# Reshaping a nanobody interface against an Exiguobacterium lipocalin-like protein

The starting design is a 120-residue nanobody (VHH) modelled against a lipocalin-like domain-containing protein from Exiguobacterium. It sits across a patch of loops, helices and strands, using all three of its complementarity-determining regions (CDRs) and part of its framework.

Target sequence: MKGWQFNKGESGEKFPDEMAWALFCTVEPKRMDATLPFYYDESVFRFSNGSESFYFKVSPSYHEFEVNVKDERGELLYYQLLRTVGKVEVLEDRRDHGELLIVMSEDRDRTVTTIELTVRPRFRVLVKEHYV

Starting nanobody: EVQLLESGGGEVQPGGSLRLSCAASGFTVSSDVMSWYRQAPGKQREWVSVISPGGFTSYAESVKGRFTISRDNAKNTLYLQMSSLRAEDTAVYYCAKRPRGGSSSQLHYWGQGTLVTVKP

Here is the predicted structure of the unmutated complex.
């Protein structure tokens, strides 16, 4: 129940702020327009865990998150462009374990999809569909 | 085709008010991140205000409390209500649409701009 629940509270959106993303990704974002507040901007993070390389593109005000993961040879392991993200939450942000929870918007009040994305020590993704 | 057409600029005395309009075509204003920017002579273009699809708004500190961004979805039009105008608000004002997801050769869609001059 906890973690997948979409909160329509004060802002109506639940994305990490710029500092939380930069800490998690261990890099500063490349901003499309750094004069905009982060929430309204599009930001790209490119980083590695030593084994896999990650590309994150985050557009909080559009509820969009794009992820691309490649192995050491540059071969694609995972790609997803998500256009209906309800919430992104940092589950763990340690040197030895970094993990996000992505909660999609509810599908017609019937289901919600969660994606647990691990970036450290190695890439792992777990996709689950839940009845609500 | 995305098109943005600003209007409503003009000369105004300090302390005065103007309302800028941005008529949009080729997309639905309420579904995109829409912004106002301005560029004074010899300066870089700067963000002024922004509105999200969900209706959340933010303002540059220099205009907070004086400017209000809004939209009329039936007219597909974005507005900037400016009040308590100051000399430093003199600029060409631009309406902008942020592109959606994926890589793009176009970072923003811009209008032609409308000139606001605040003179004593």
């Amino acid at each position: 129940m906890k973690g997948w629940q979409f909160n329509k509270g004060e802002s109506g959106e639940k994305f990490p702020d710029e500092m939380a993303w930069a800490l998690f990704c261990t890099v500063e974002p490349k901003r499309m327009d750094a004069t905009l507040p982060f929430y309204y901007d599009e930001s790209v993070f490119r980083f590695s865990n030593g084994s896999e390389s990650f590309y994150f593109k985050v557009s909080p005000s559009y509820h969009e998150f794009e992820v691309n993961v490649k192995d050491e040879r540059g071969e694609l392991l995972y790609y997803q462009l998500l256009r209906t993200v309800g919430k992104v939450e940092v589950l763990e942000d340690r040197r030895d374990h970094g993990e996000l929870l992505i909660v999609m918007s509810e599908d017609r009040d019937r289901t919600v999809t969660t994606i647990e994305l691990t970036v450290r020590p190695r890439f792992r993704v777990l996709v689950k569909e839940h009845y609500v | 085709e995305v098109q943005l057409l600003e209007s409503g600029g003009g000369e105004v005395q300090p302390g005065g008010s103007l309302r800028l309009s941005c008529a949009a075509s080729g997309f639905t204003v309420s579904s995109d991140v829409m912004s106002w920017y301005r560029q004074a002579p010899g300066k870089q273009r700067e963000w002024v205000s922004v509105i999200s699809p969900g209706g959340f708004t933010s303002y540059a500190e220099s205009v907070k409390g004086r400017f209000t961004i809004s939209r009329d979805n039936a007219k597909n039009t974005l507005y900037l209500q400016m009040s308590s105008l100051r000399a430093e608000d003199t600029a060409v004002y631009y309406c902008a649409k942020r592109p959606r997801g994926g890589s793009s050769s176009q970072l923003h869609y811009w209008g032609q701009g409308t000139l606001v001059t605040v003179k004593p």

Numbering is sequential along each chain and follows no antibody scheme. The binder's V50, S52 and S58, in CDR2, gather around target Y40, while its V33, P53, R98 and R100 meet target Y62. Both tyrosines lie in helices. In CDR3, R100 also forms a salt bridge with target E64, and L107 and H108 rest against target M32 and D33, respectively. The binder's framework residues Y37 and W47 contact the same target loop, from D33 to P37.

All structures and outcomes here are computed rather than measured, with each effect inferred by comparing how predicted interfaces are rated. Each candidate adds substitutions to the incumbent, the best binder so far, and is judged against it.

## CDR1 and CDR2 at the target's tyrosines

D32N, in CDR1, is predicted to stabilize the complex. The original aspartate only grazes target Y62, whereas the asparagine forms a hydrogen bond with it. An amide is about the same size as a carboxylate, but it can donate hydrogen bonds and costs less to withdraw from water, which may explain the gain. D32N is carried forward.

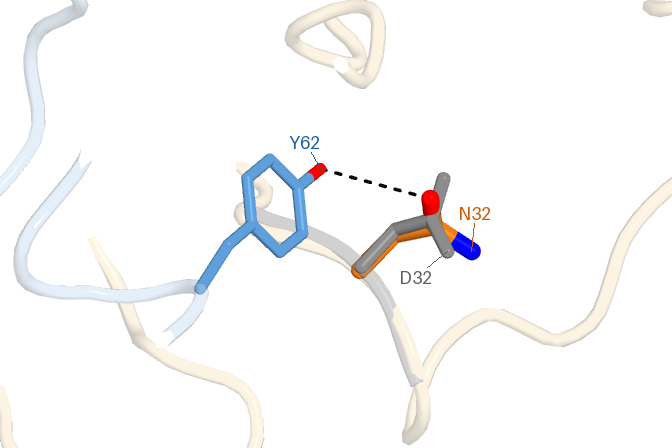
D32N beside target Y62, with the old side chain in gray, the new one in orange and the target in blue. In every panel, a dashed line is a polar contact in that particular model; the description keeps to bonds found in a majority of the models.

V33Y/V50W, spanning CDR1 and CDR2, is predicted to destabilize the complex severely. In the incumbent both valines touch target Y40, and V33 also meets target Y62 through packing and a backbone hydrogen bond. The candidate has no reliable pose. Two large rings may not fit where the valines sit, though their effects cannot be separated, and the incumbent stays.

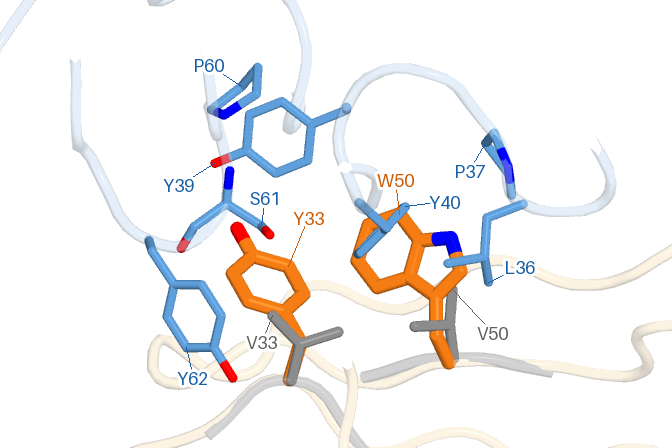
V33Y/V50W laid onto the earlier design's pose, near target residues including Y39, Y40 and Y62.

## CDR3 beside target M32

With L107N, the prediction is a more stable complex. The CDR3 leucine lies against target M32, which the asparagine only brushes. Elsewhere, binder V33 gains contact with target S61, and binder H108 loses a hydrogen bond to target D33. These changes offer no clear explanation for the improvement. L107N joins D32N in the incumbent.

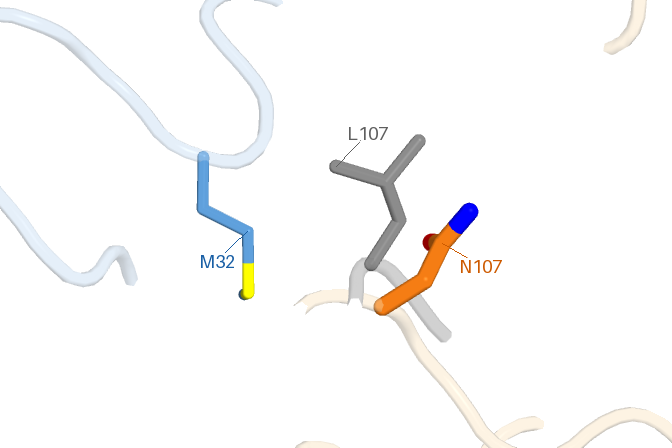
L107N next to target M32.

## The surface around target Y40

V50F is predicted to destabilize the complex. The valine contacts target Y40, while the phenylalanine also reaches target Y39 and S61, and the pose shifts. Binder S35 and W47 gain contacts with target Y40, but binder S52 loses its own. The binder's Y37 also gives up its hydrogen bond to target D33, and its W47 leaves target L36. The ring seems to make room for itself at its neighbours' expense, and it is not kept.

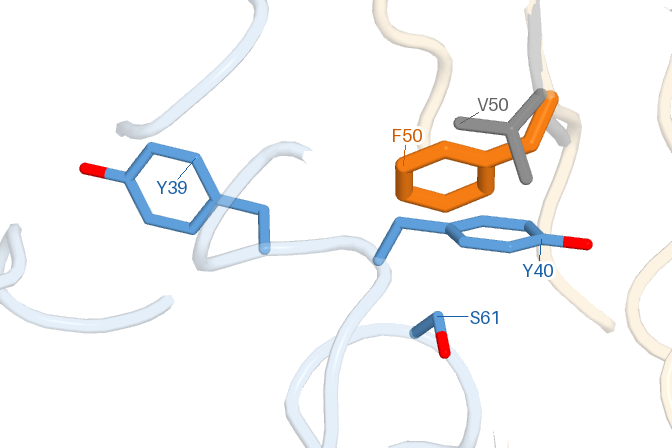
V50F with target Y39, Y40 and S61, the old binder laid onto the new pose.

A large destabilization is predicted for V33L/Y59R. Binder V33 nestles among target Y40, S61 and Y62, whereas binder Y59, in CDR2, has no consistent contact. The candidate cannot be placed with confidence. The longer leucine is the natural suspect because of where it sits, but an effect of the new arginine cannot be excluded.

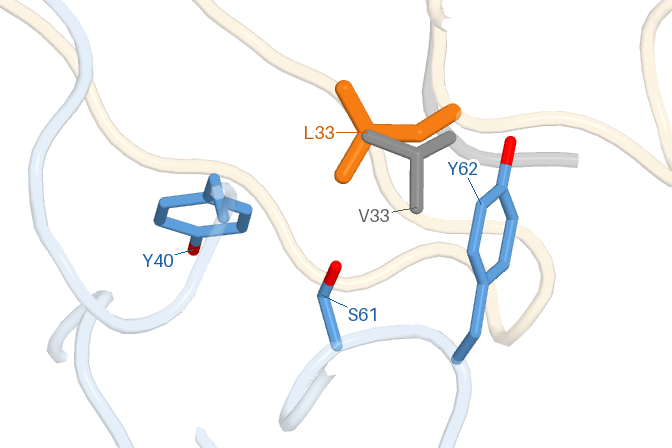
V33L among target Y40, S61 and Y62.

S52V, in CDR2, is predicted to destabilize the complex sharply. The serine lies against target Y40, and with valine no dependable binding geometry emerges. A hydrophobic side chain might look like a good neighbour for an aromatic ring, but this spot may be too tight for a branched one, or may need the serine's hydroxyl.

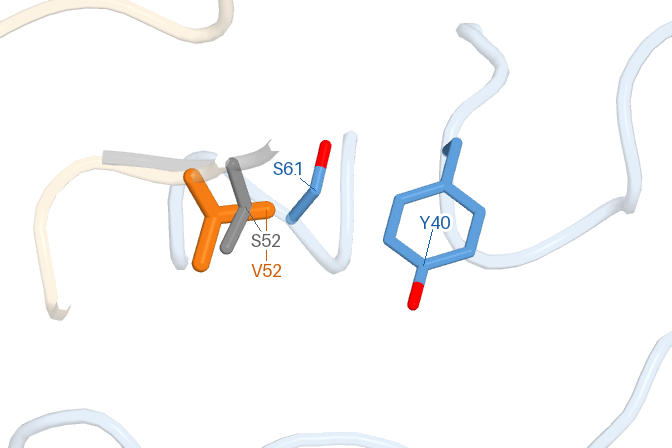
S52V near target Y40 and S61.

The CDR2 pair V50Y/S58V makes the predicted complex less stable. Both original residues touch target Y40. The new tyrosine spreads across target Y39, Y40 and S61, while the new valine is left skimming target S11. The pose shifts, with the same losses at binder Y37, W47 and S52 as under V50F. That resemblance suggests that the ring at position 50 drives the movement, although S58V may add to the cost.

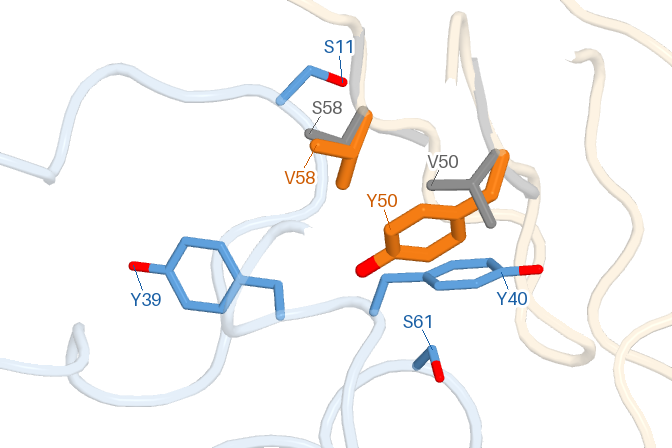
V50Y/S58V with target S11, Y39, Y40 and S61, the old binder laid onto the new pose.

V33F/R100F is expected to destabilize the complex greatly. It replaces the valine beside target Y40, S61 and Y62, along with the CDR3 arginine that leans on target Y62 and pairs with E64. No trustworthy pose results. Phenylalanine cannot form that salt bridge and may crowd position 33, so either substitution could be responsible.

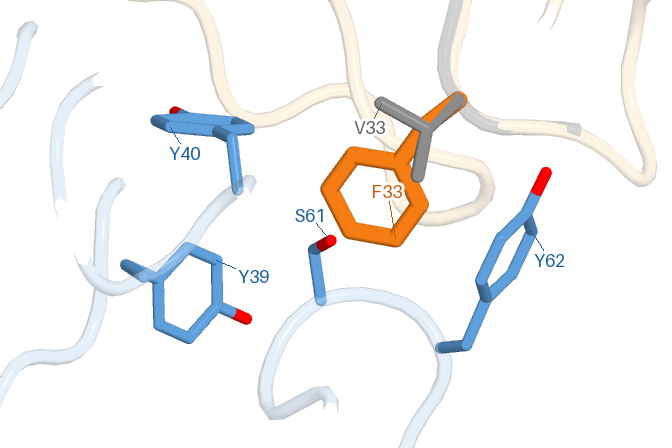
V33F laid onto the earlier design's pose, with target Y39, Y40, S61 and Y62.

For S58P, the prediction is destabilization. Proline keeps the serine's contact with target Y40, but the neighbouring binder T57 loses its backbone hydrogen bond to that tyrosine. Proline restricts the main chain and has neither an amide hydrogen nor a hydroxyl, so it plausibly preserves packing while disturbing local hydrogen bonding. The incumbent remains D32N/L107N.

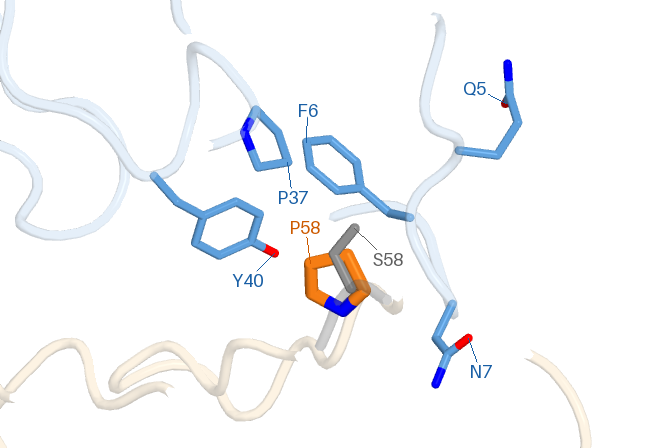
S58P with target Q5, F6, N7, P37 and Y40.

## Across CDR3 and CDR2

G102L, in CDR3, is predicted to destabilize the complex. The glycine makes only glancing contact with target L81 and R83, and leucine settles against L81. Binder H108 regains its hydrogen bond to target D33. However, backbone hydrogen bonds from binder G101 to target E64 and from binder T57 to target Y40 disappear, as does the contact of binder V33 with target S61. Glycine may permit a loop shape worth more than the added hydrophobic contact.

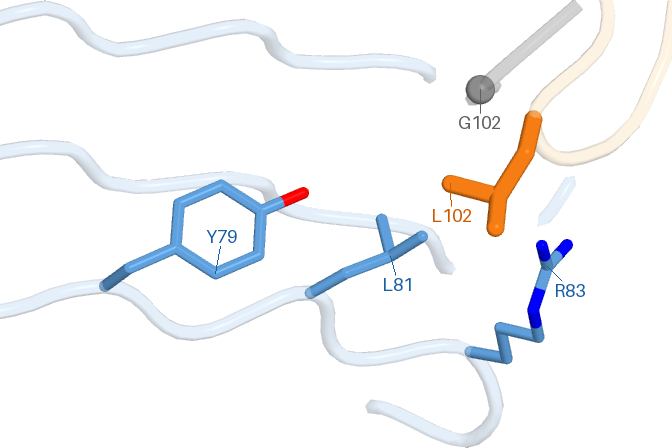
G102L near target Y79, L81 and R83.

V50L strongly destabilizes the modelled complex. Where valine rests against target Y40, leucine leaves the binder without a credible pose. It adds just one carbon, yet fares worse than the larger phenylalanine did, so volume alone is an inadequate explanation. The compact shape of valine, branched close to the backbone, may be what matters.

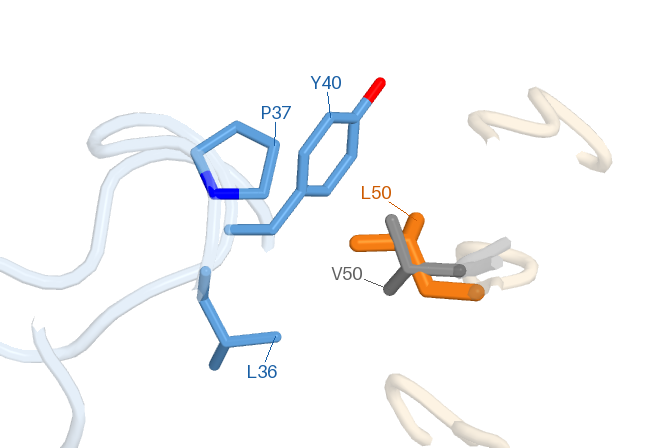
V50L beside target L36, P37 and Y40.

A steep loss of stability is predicted for H108G, in CDR3. The histidine lightly touches target M32, D33 and L36, and glycine makes no lasting contact. Binder R98 also changes partners: it gains salt bridges to target D33 and D41 and contact with L36, but loses contact with target M32 and hydrogen bonds to target S59 and the Y40 backbone. Despite its light touch, the histidine may help organize CDR3.

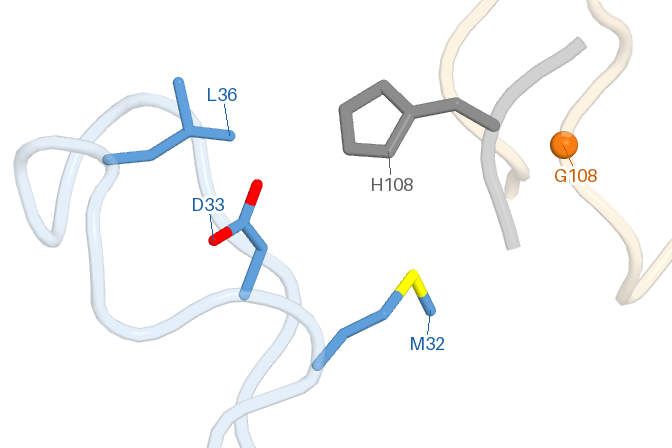
H108G with target M32, D33 and L36.

R98V is predicted to destabilize the complex. This CDR3 arginine lies along target M32, E42 and Y62 and hydrogen-bonds to target S59 and the Y40 backbone. Valine retains only the main-chain hydrogen bond to target Y62 and picks up contact with target L36. Hydrogen bonds rearrange elsewhere in CDR2 and CDR3, apparently without making up for the losses.

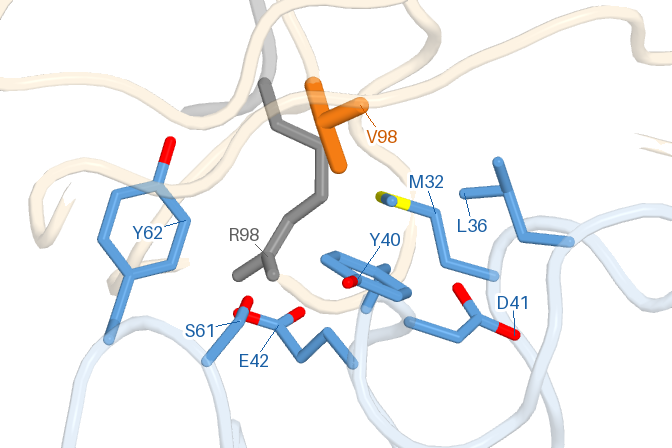
R98V among target residues including M32, L36, Y40, E42 and Y62.

T57S/R98S is predicted to stabilize the complex. Binder position 57 trades its backbone hydrogen bond to target Y40 for a faint contact, and serine 98 merely skims target D33 and L36. The pose shifts, bringing hydrogen bonds from binder Y37 to target T35 and from binder S58 to target Y40, plus a salt bridge from binder R100 to target E42. In exchange, the binder's N32 loses its hydrogen bond to target Y62, and its V33 and W47 part from target S61 and L36.

The smaller side chains may let the nanobody settle into a more favorable position. Neither substitution is tested alone, and R98V shows that simply shortening the arginine is not enough. The pair is carried forward together, making the incumbent D32N/T57S/R98S/L107N.

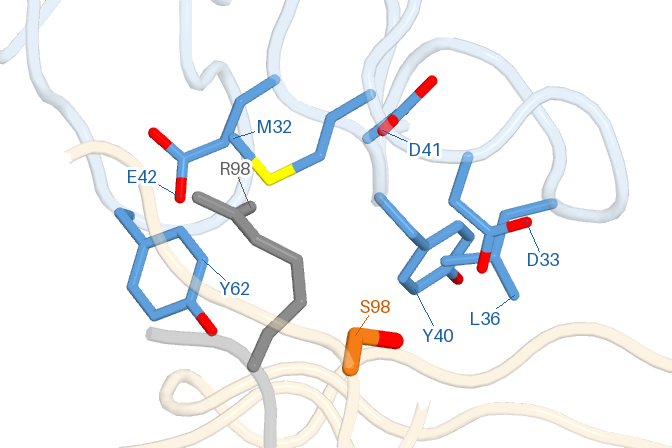
R98S among target residues including M32, D33, L36, E42 and Y62.

With V50F/S52L, the complex is predicted to become far less stable. In the new incumbent, binder V50 touches target L36 and Y40, and binder S52 also touches Y40. Enlarging both leaves no well-defined pose. Their shares of the damage are unknown, but the result agrees with the earlier single substitutions at these positions.

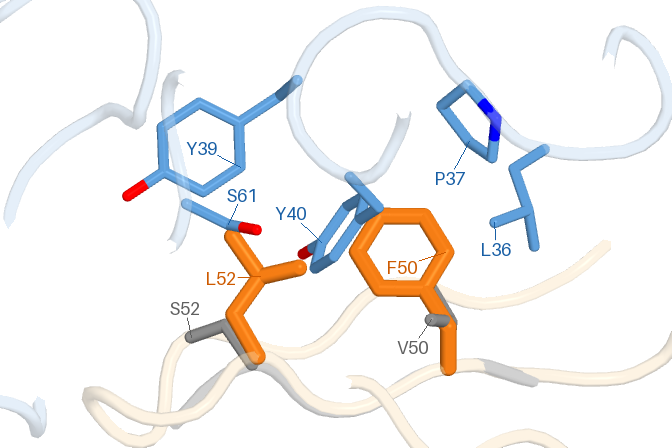
V50F/S52L laid onto the earlier design's pose, with target L36, P37, Y39, Y40 and S61.

## CDR3 and the target's acidic patch

S98F lowers the predicted stability of the complex. The serine has little contact with the target, whereas phenylalanine presses against target M32, L36, D41 and E42 and makes a backbone hydrogen bond to Y62. The pose shifts and binder W47 regains target L36, but binder Y37 loses its hydrogen bond to target T35 and binder R100 its salt bridge to target E42. A nonpolar ring beside acidic residues seems a poor exchange for those polar links.

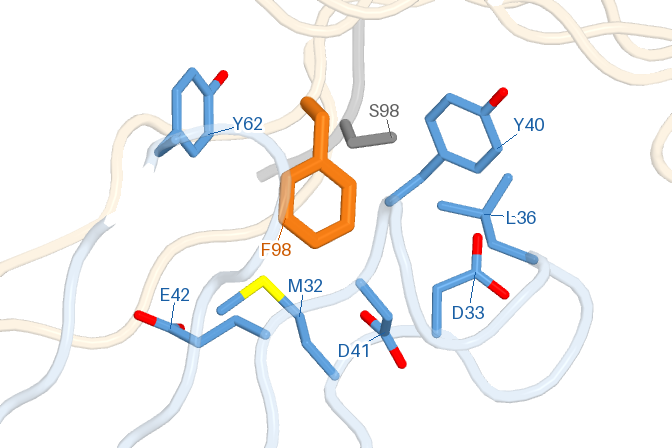
S98F with target residues including M32, L36, D41, E42 and Y62.

S103T leaves predicted stability essentially unchanged. The serine has no persistent contact, and threonine only just reaches target M32. An extra methyl group at the fringe of the interface appears to matter little, and the incumbent keeps its serine.

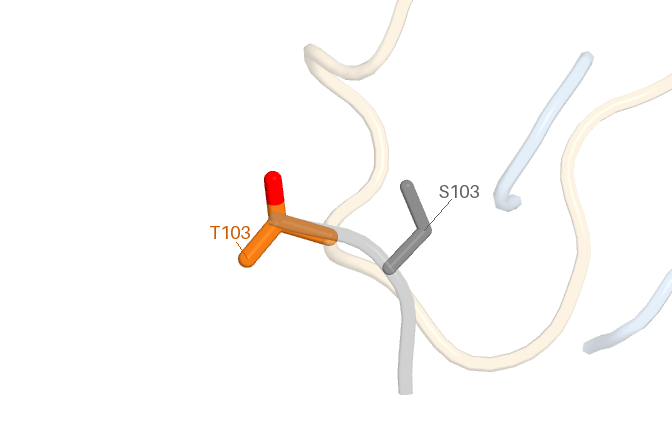
S103T, with the old binder laid onto the new pose and no target residue close enough to be drawn.

R100T is predicted to destabilize the complex. The arginine forms salt bridges with target E42 and E64 while lying against Y62. Threonine instead contacts target M32, D41 and E42 and hydrogen-bonds to Y62, and binder F56 loses touch with target Y39. A short, neutral side chain probably cannot replace a long, positive one between the glutamates, so R100 stays.

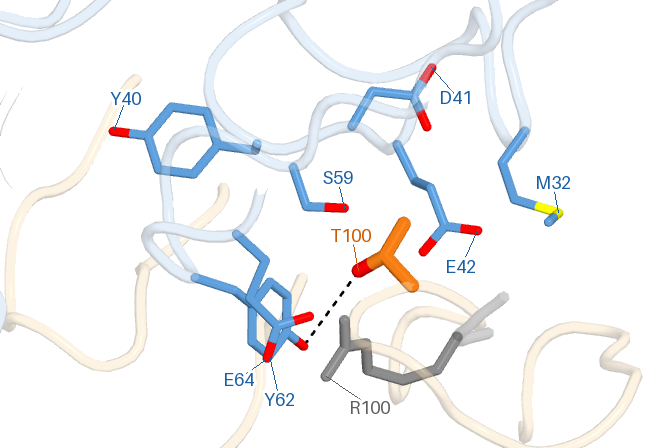
R100T among target residues including M32, D41, E42, Y62 and E64.

## The interface as a whole

The best design overall is D32N/T57S/R98S/L107N. It is predicted to form a far more stable complex than the starting nanobody, although confidence in its modelled interface is only moderate.

Final nanobody: EVQLLESGGGEVQPGGSLRLSCAASGFTVSSNVMSWYRQAPGKQREWVSVISPGGFSSYAESVKGRFTISRDNAKNTLYLQMSSLRAEDTAVYYCAKSPRGGSSSQNHYWGQGTLVTVKP

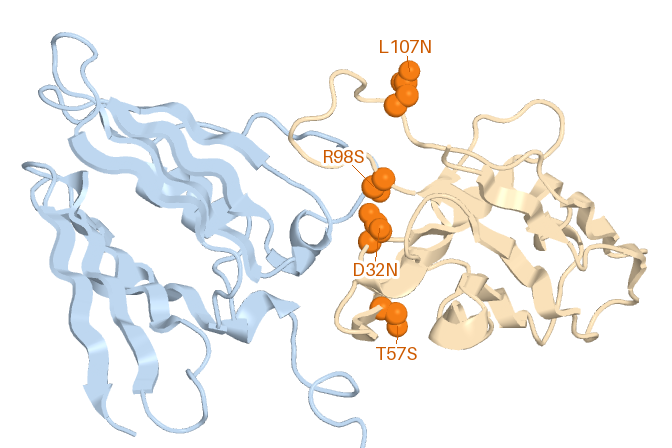
The whole final complex, with the target in pale blue, the binder in pale orange and the side chains that differ from the start as orange spheres.

The predictions favor a binder that fits compact side chains around target Y40 and Y62. That means valines at binder positions 33 and 50, serine at 52, and a serine at 58 able to hydrogen-bond to target Y40, with binder P53 and F56 adding packing nearby. They also favor a long, positive arginine at binder position 100 for target E42 and E64. Along the neighbouring target loop, binder H108 hydrogen-bonds to D33 and binder Y37 to T35, while binder W47 and P99 cover target P37 and M32.

The predicted gains come from modest, neutral polar residues: asparagine at binder positions 32 and 107, and serines at 57 and 98 taken together. The predictions argue against enlarging binder positions 50 and 52, and probably 33, which is only ever changed alongside another position. They also disfavor proline at 58, valine or phenylalanine at 98, threonine at 100, leucine at 102 and glycine at 108. On this target, a bulkier side chain often gains contacts of its own while displacing hydrogen bonds or salt bridges elsewhere, so each substitution is best judged across the whole interface.